Designing a minibinder against ComEA

A histidine sits in a loop of the competence protein ComEA from Gammaproteobacteria, just ahead of a short helix of glutamates and leucines. This patch is part of the site for a 65-residue, two-helix binder. Structures and changes in binding are all predicted here, and none is measured.

The target sequence is: MTQTISWIRTGLLAFALTFVPASLSLAAEGNTATAPVTDKVNINTADAQTMASKLKGIGLKKAEAIVAYRTANGEFKHLEELLLVRGIGQSILEKNQHSISL

The starting binder is: SEEIEIVERIIEILIRFMRFLREFGREHGVSDEEVDEAIDRAAEYIRELLEYRPELRKRERAASQ

Folding the sequences together gives this model.
């Protein structure tokens, strides 16, 4: 008897759905795109060694976790997806946010 | 397959919500601690949803038999 899926998702699903209709505030999607695209590391294409050598606070093990994440879940669409990678928190993301491209 | 699509859409919305919190929350004057906590909770929920997607795909395959 597996009726529990709806209940767990219903709590935050309802929350998220509430934001989606009113979130033409995502009209701020035209957020400031970083115009300069020099010297950034593309985390969707770079290998773990390149990311480990160029990104601060990200060693080979964390860089391998980034590769594993994009392999399992699809390419990164947002920088914030890095927070979902084990070992990468807000401090690491903030240190590298201007050095990462998608 | 509709459940998987819904879950994936919610993950995307939550990721965009985290981005909004990072950029807008601090500019709006919300304390750094409150913004960081909200982002951390959202990230944890997204990670649970990501782990749940393979389970839904298994059920979808089973249902198609």
């Amino acid at each position: 008897m597996t009726q529990t899926i709806s209940w767990i998702r219903t709590g935050l699903l309802a929350f998220a759905l509430t934001f989606v209709p009113a979130s033409l505030s995502l009209a701020a999607e035209g957020n400031t795109a970083t115009a300069p695209v020099t010297d950034k590391v593309n985390i969707n294409t770079a290998d773990a060694q390149t990311m480990a050598s160029k990104l601060k606070g990200i060693g080979l093990k964390k860089a391998e976790a980034i590769v594993a994440y994009r392999t399992a879940n699809g390419e990164f669409k947002h920088l914030e997806e890095l927070l979902l990678v084990r070992g990468i928190g807000q401090s690491i993301l903030e240190k590298n946010q201007h050095s990462i491209s998608l | 397959s509709e459940e998987i699509e819904i879950v994936e859409r919610i993950i995307e919305i939550l990721i965009r919500f985290m981005r909004f919190l990072r950029e807008f929350g601090r500019e709006h004057g919300v304390s750094d601690e409150e913004v960081d906590e909200a982002i951390d909770r959202a990230a944890e929920y997204i990670r649970e949803l990501l782990e749940y997607r393979p389970e839904l795909r298994k059920r979808e395959r089973a249902a198609s038999q």

Every mutation is in the binder. Each variant is built on, and compared with, the best design so far, called the baseline.

Does the variant with Glu12 to Asp, Ile15 to Leu and Arg41 to Gln lose affinity? No, predicted affinity is preserved, and the baseline stays. In the first helix, Asp12 keeps the hydrogen bond to target His78 while avoiding Glu12's closeness to the like-charged target Glu81. Leu15 still rests against target His78 and Glu81 but trades Leu84 for Glu80. Position 41, in the second helix, makes no lasting contact either way.

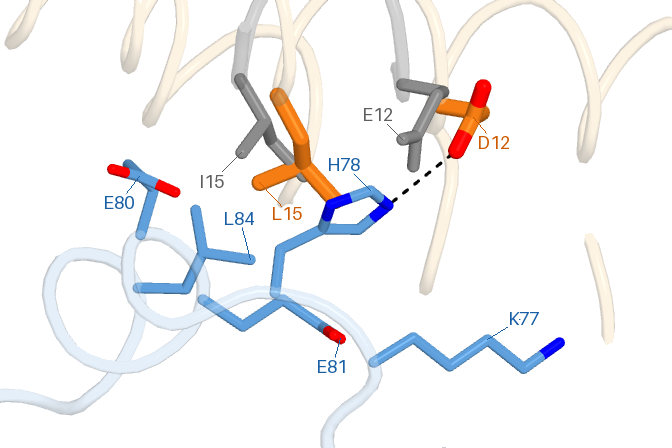
Ile15 to Leu and Glu12 to Asp near target His78, Glu80, Glu81 and Leu84, with old side chains gray, new ones orange and target residues blue. In every panel, a dashed line is a polar contact in that particular model; some don't hold up in repeat predictions, and the text doesn't count them.

Weaker or stronger: the binder with Leu21 to Ile, Phe24 to Arg and Asp36 to Tyr? Stronger in the prediction, so this becomes the baseline. Tyr36, in the second helix, lies against target Gln90 and hydrogen-bonds to it through the backbone, as Asp36 does. In the first helix, position 21 stays off the target and Arg24 only grazes target Glu29. The binder shifts, but these contacts do not explain the gain.

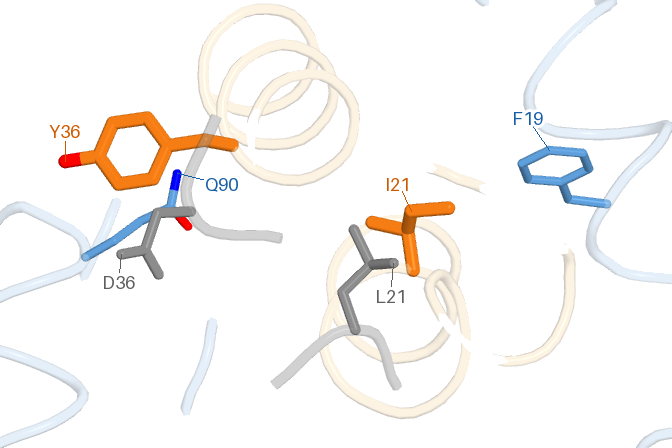
Asp36 to Tyr and Leu21 to Ile, with target Phe19 and Gln90.

How does the variant with Arg19 to Glu, Arg22 to Val and Glu48 to Lys compare with the baseline? It is predicted to bind more weakly and is dropped. No reliable placement emerges, so only the old contacts offer clues. Both first-helix arginines lie against target Glu80, and Arg22 also forms a salt bridge with it, touches target Leu93 and hydrogen-bonds to target Gln97. Removing their positive charge and adding an acid near Glu80 plausibly does the harm, since Glu48 has no regular target partner.

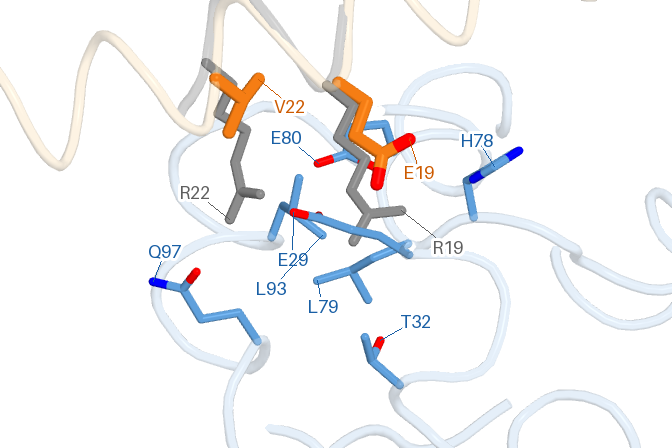
Arg19 to Glu and Arg22 to Val, with target Glu80, Leu93 and Gln97.

Please excuse the basic question, but what do Phe20 to Ala and Tyr36 to Arg do to affinity? They leave predicted affinity alone and are not kept. Phe20, in the first helix, nestles against target Phe19 and Leu26, whereas the small Ala20 merely brushes target Leu24. Arg36 preserves the packing and backbone hydrogen bond with target Gln90. Neither aromatic ring seems essential.

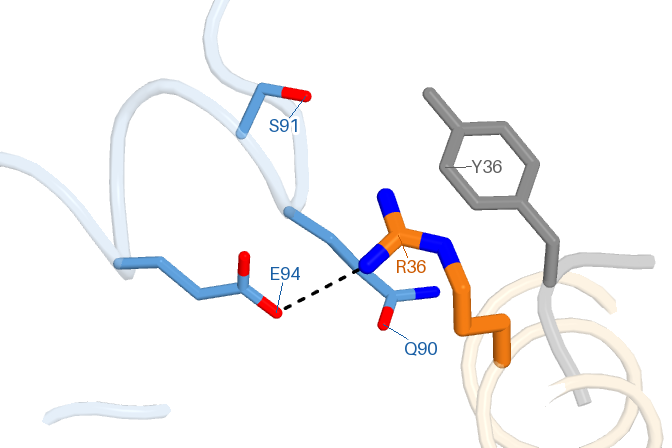
Tyr36 to Arg, with target Gln90, Ser91 and Glu94.

What do Phe20 to Tyr and Tyr36 to His do to binding? Nothing notable; computed binding holds steady, as does the baseline. Tyr20 leans on target Leu24 in place of Phe19 and Leu26, and His36 meets target Gln90 as Tyr36 does. A hydrogen bond made by the backbone needs no particular side chain, which may explain the tolerance at position 36.

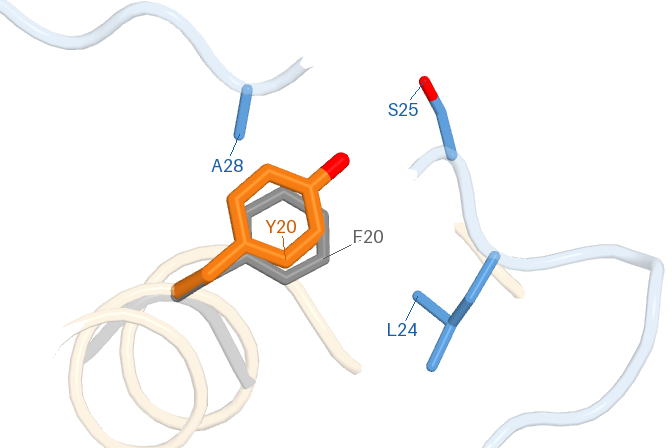
Phe20 to Tyr, with target Leu24, Ser25 and Ala28.

If Tyr45 to Glu goes into the binder, is the complex more or less stable? Far less stable by prediction, and the mutation is discarded. Tyr45, in the second helix, rests on target Leu12 in the hydrophobic N-terminal stretch, while the variant has no dependable position on the target. A charge may suit those oily surroundings poorly, or losing the ring may unsettle the binder itself.

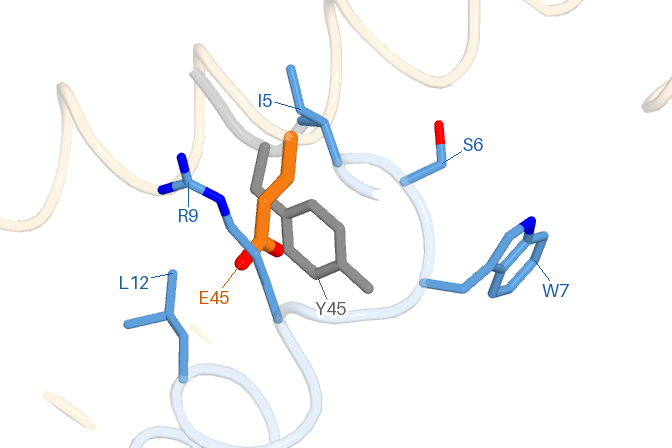
Tyr45 to Glu, with target Trp7, Arg9 and Leu12.

Does the variant with Tyr52 to Leu and Pro54 to Gly lose affinity? No, it gains predicted affinity and becomes the baseline. Tyr52 has no lasting contact in the preceding baseline, but Leu52 settles against target Thr4 and Ile8. Position 54 stays off the target. The new nonpolar contact may help, as may exchanging rigid proline for flexible glycine in the second helix; the effects cannot be separated.

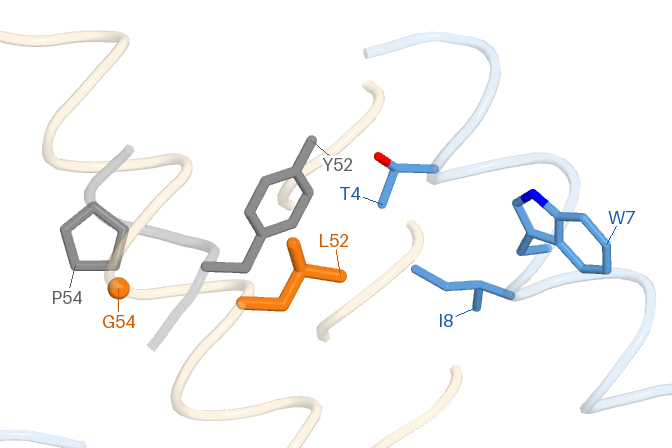
Tyr52 to Leu and Pro54 to Gly, with target Thr4, Trp7 and Ile8.

Weaker or stronger: the binder with Glu12 to Asp alone? Neither, in the model, so Glu12 stays. Glu12 touches and hydrogen-bonds to target His78, and this time the shorter aspartate makes no lasting contact. That suggests the hydrogen bond contributes little.

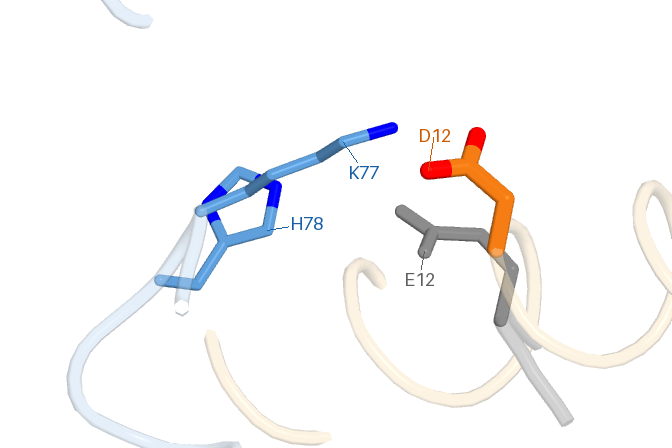
Glu12 to Asp, with target Lys77 and His78.

How does the Asp32 to Arg variant compare with the baseline? It is predicted to bind more tightly and takes over as the baseline. Asp32, early in the second helix, has no regular partner, while Arg32 just reaches target Glu94. The touch is light, but replacing a negative charge with a long, positive side chain near a glutamate is a likely source of the gain.

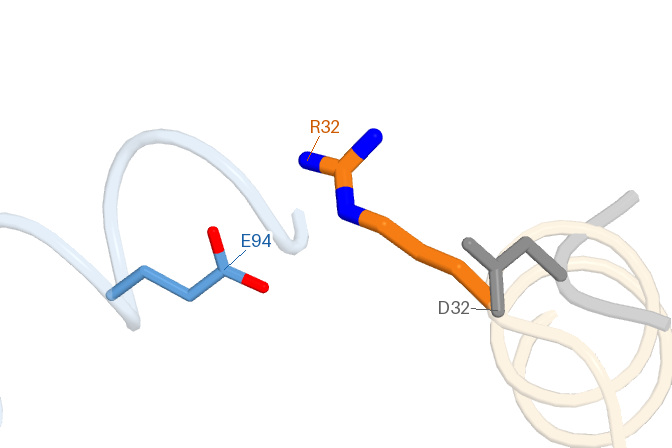
Asp32 to Arg, with target Glu94.

What does Arg41 to Gln, on its own, do to affinity? It leaves predicted affinity alone and is not adopted. Unlike Arg41, the neutral Gln41 lies against target Arg9, and in the shifted complex binder Arg19 gains a hydrogen bond to target His78. These added contacts bring no evident benefit.

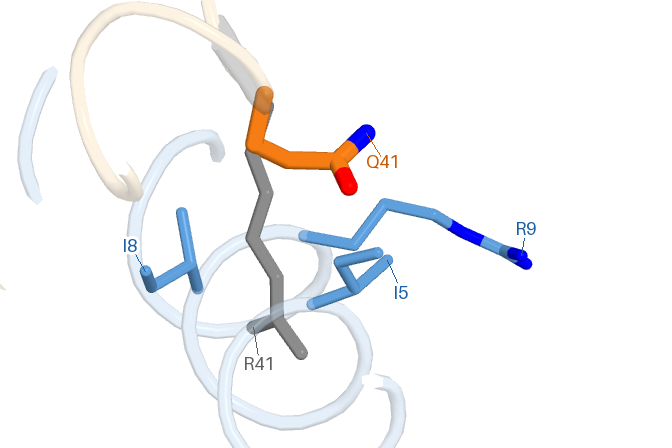
Arg41 to Gln, with target Ile5, Ile8 and Arg9.

What does Arg41 to Gln together with Ser64 to Ala do to binding? Predicted binding again holds steady, and the baseline is unchanged. Gln41 now hydrogen-bonds to target Arg9 as well as touching it, while position 64, near the binder's end, stays clear of the target. Polar groups also bond well to water, which may be why the new bond gains nothing.

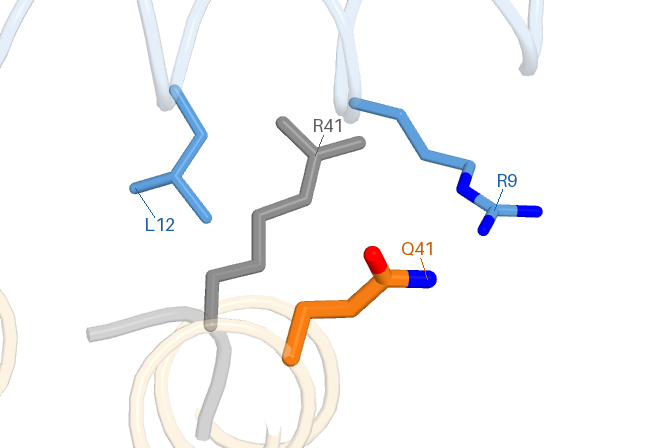
Arg41 to Gln, with target Arg9 and Leu12.

If Arg24 to Ile and Tyr45 to Phe go in, is the complex more or less stable? Less stable in the prediction, so both are set aside. Position 24 is off the target before and after. Tyr45 here lies on target Trp7 and Gly11, but Phe45, lacking only the hydroxyl, loses that hold. Binder Leu50 also leaves target Tyr69, although binder Arg19 gains contacts with target His78 and a salt bridge to Glu80. The lost packing may outweigh these, but either mutation could be responsible.

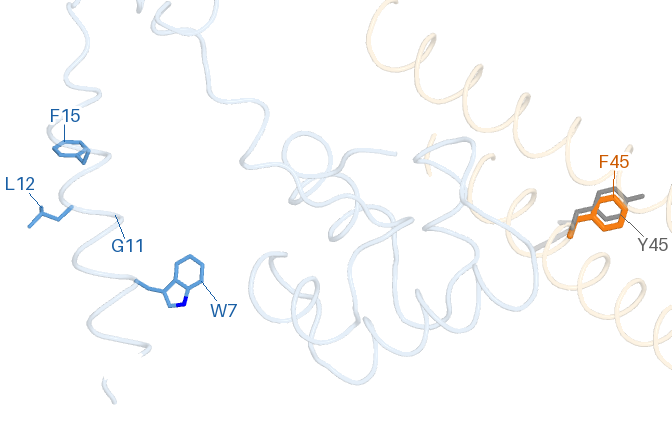
Tyr45 to Phe, with target Trp7, Gly11, Leu12 and Phe15.

Does the variant with Ala43 to Val and Ile46 to Thr lose affinity? No, predicted affinity rises, making this the baseline. In the second helix, Ala43 scarcely reaches target Leu84, whereas Val43 fits against both Leu83 and Leu84. The smaller Thr46 keeps Ile46's contact with Leu84. Binder Ile15 also gains contact with that leucine, binder Arg47 hydrogen-bonds to its backbone, and binder Tyr45 returns to target Leu12. Together the mutations seem to seat the helix better on the target's leucines.

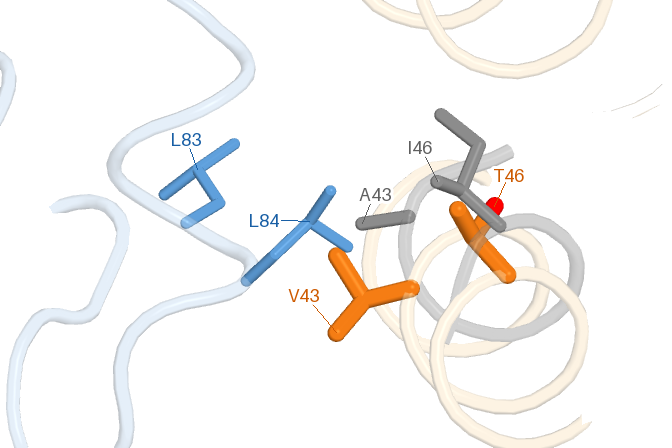
Ala43 to Val and Ile46 to Thr, with target Leu83 and Leu84.

Weaker or stronger: the binder with Ile15 to Leu and Leu50 to Val? Stronger, as computed, and it becomes the baseline. Leu15 again trades target Leu84 for Glu80 while keeping His78 and Glu81. In the second helix, Leu50 presses on target Tyr69 and Leu84, but Val50 only skims them and Asn73. Binder Arg22 stops packing on target Glu80, binder Tyr45 leaves target Leu12, and binder Arg53 loses its hydrogen bond to target Asn73. The contacts leave this gain unexplained.

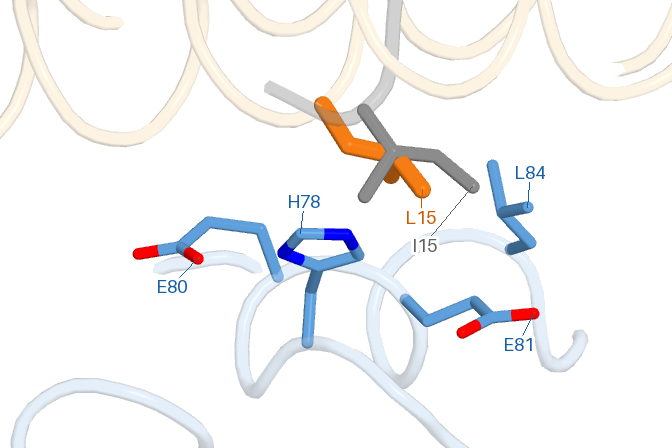
Ile15 to Leu, with target His78, Glu80, Glu81 and Leu84.

How does the variant with Ile10 to Leu, Arg22 to Ile and Ile39 to Leu compare with the baseline? It is expected to bind more weakly and is dropped. Position 10 stays off the target. Ile22 touches target Gln90 but gives up Arg22's links to target Glu80, Leu93 and Gln97. Leu39 adds target Leu83 to its Gln90 contact. As the binder moves, its Tyr36 leaves Gln90 and its Arg32 loses a salt bridge to target Glu94, though its Arg19 and Arg26 pair with Glu80 and Glu94 respectively. Losing Arg22 is a plausible cause, but is not tested alone.

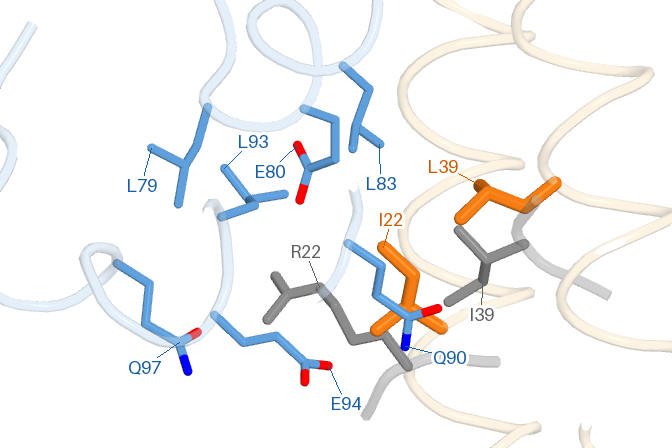
Arg22 to Ile and Ile39 to Leu, with target Glu80, Leu83, Gln90, Leu93 and Gln97.

And what does Val43 to Phe do to affinity? It sharply reduces predicted affinity, so Val43 stays. Valine fits against target Leu83 and Leu84, while the variant finds no convincing placement. The ring is probably too bulky for this space, even though it is hydrophobic.

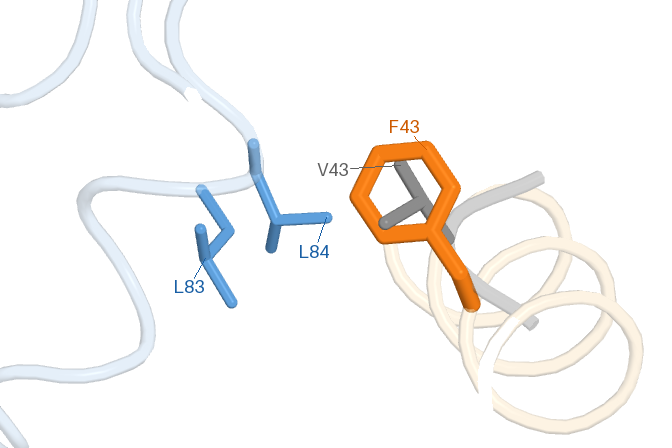
Val43 to Phe, with target Leu83 and Leu84.

The best design overall carries Ile15 to Leu, Leu21 to Ile, Phe24 to Arg, Asp32 to Arg, Asp36 to Tyr, Ala43 to Val, Ile46 to Thr, Leu50 to Val, Tyr52 to Leu and Pro54 to Gly. It is predicted to bind far better than the start, with a confidently modelled interface.

Its sequence is: SEEIEIVERIIEILLRFMRFIRERGREHGVSREEVYEAIDRAVEYTRELVELRGELRKRERAASQ

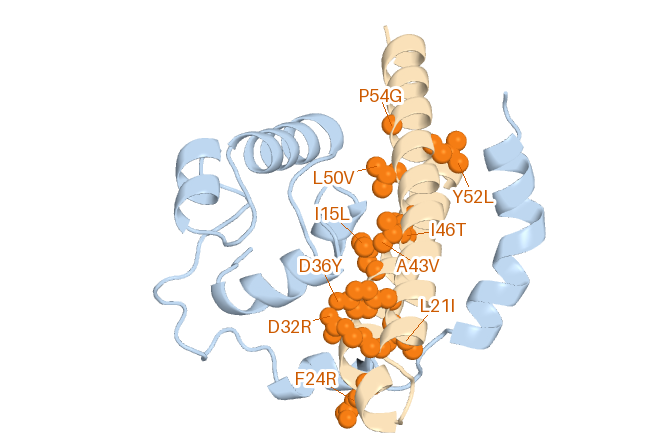
The whole final complex, with the target pale blue, the binder pale orange and side chains that differ from the start as orange spheres.

What does this target want from a binder? The predictions favor modest side chains on target Leu83 and Leu84, namely binder Val43 and Thr46, with Arg47 hydrogen-bonding to the backbone of those leucines. They favor positive charge facing the target's glutamates: binder Arg22, flanked by Arg19, at Glu80, and binder Arg32 at Glu94. Binder Leu15 covers target His78, Glu80 and Glu81, with Met18 also on Glu80, while binder Tyr36, Ile39 and Asp40 hold target Gln90. Binder positions 12, 20, 36 and 41 appear tolerant of the changes tried. The predictions argue against a bulky ring at binder position 43, an acid at 32 or 45 and, less certainly, replacing Arg22 with a nonpolar residue or Tyr45 with phenylalanine.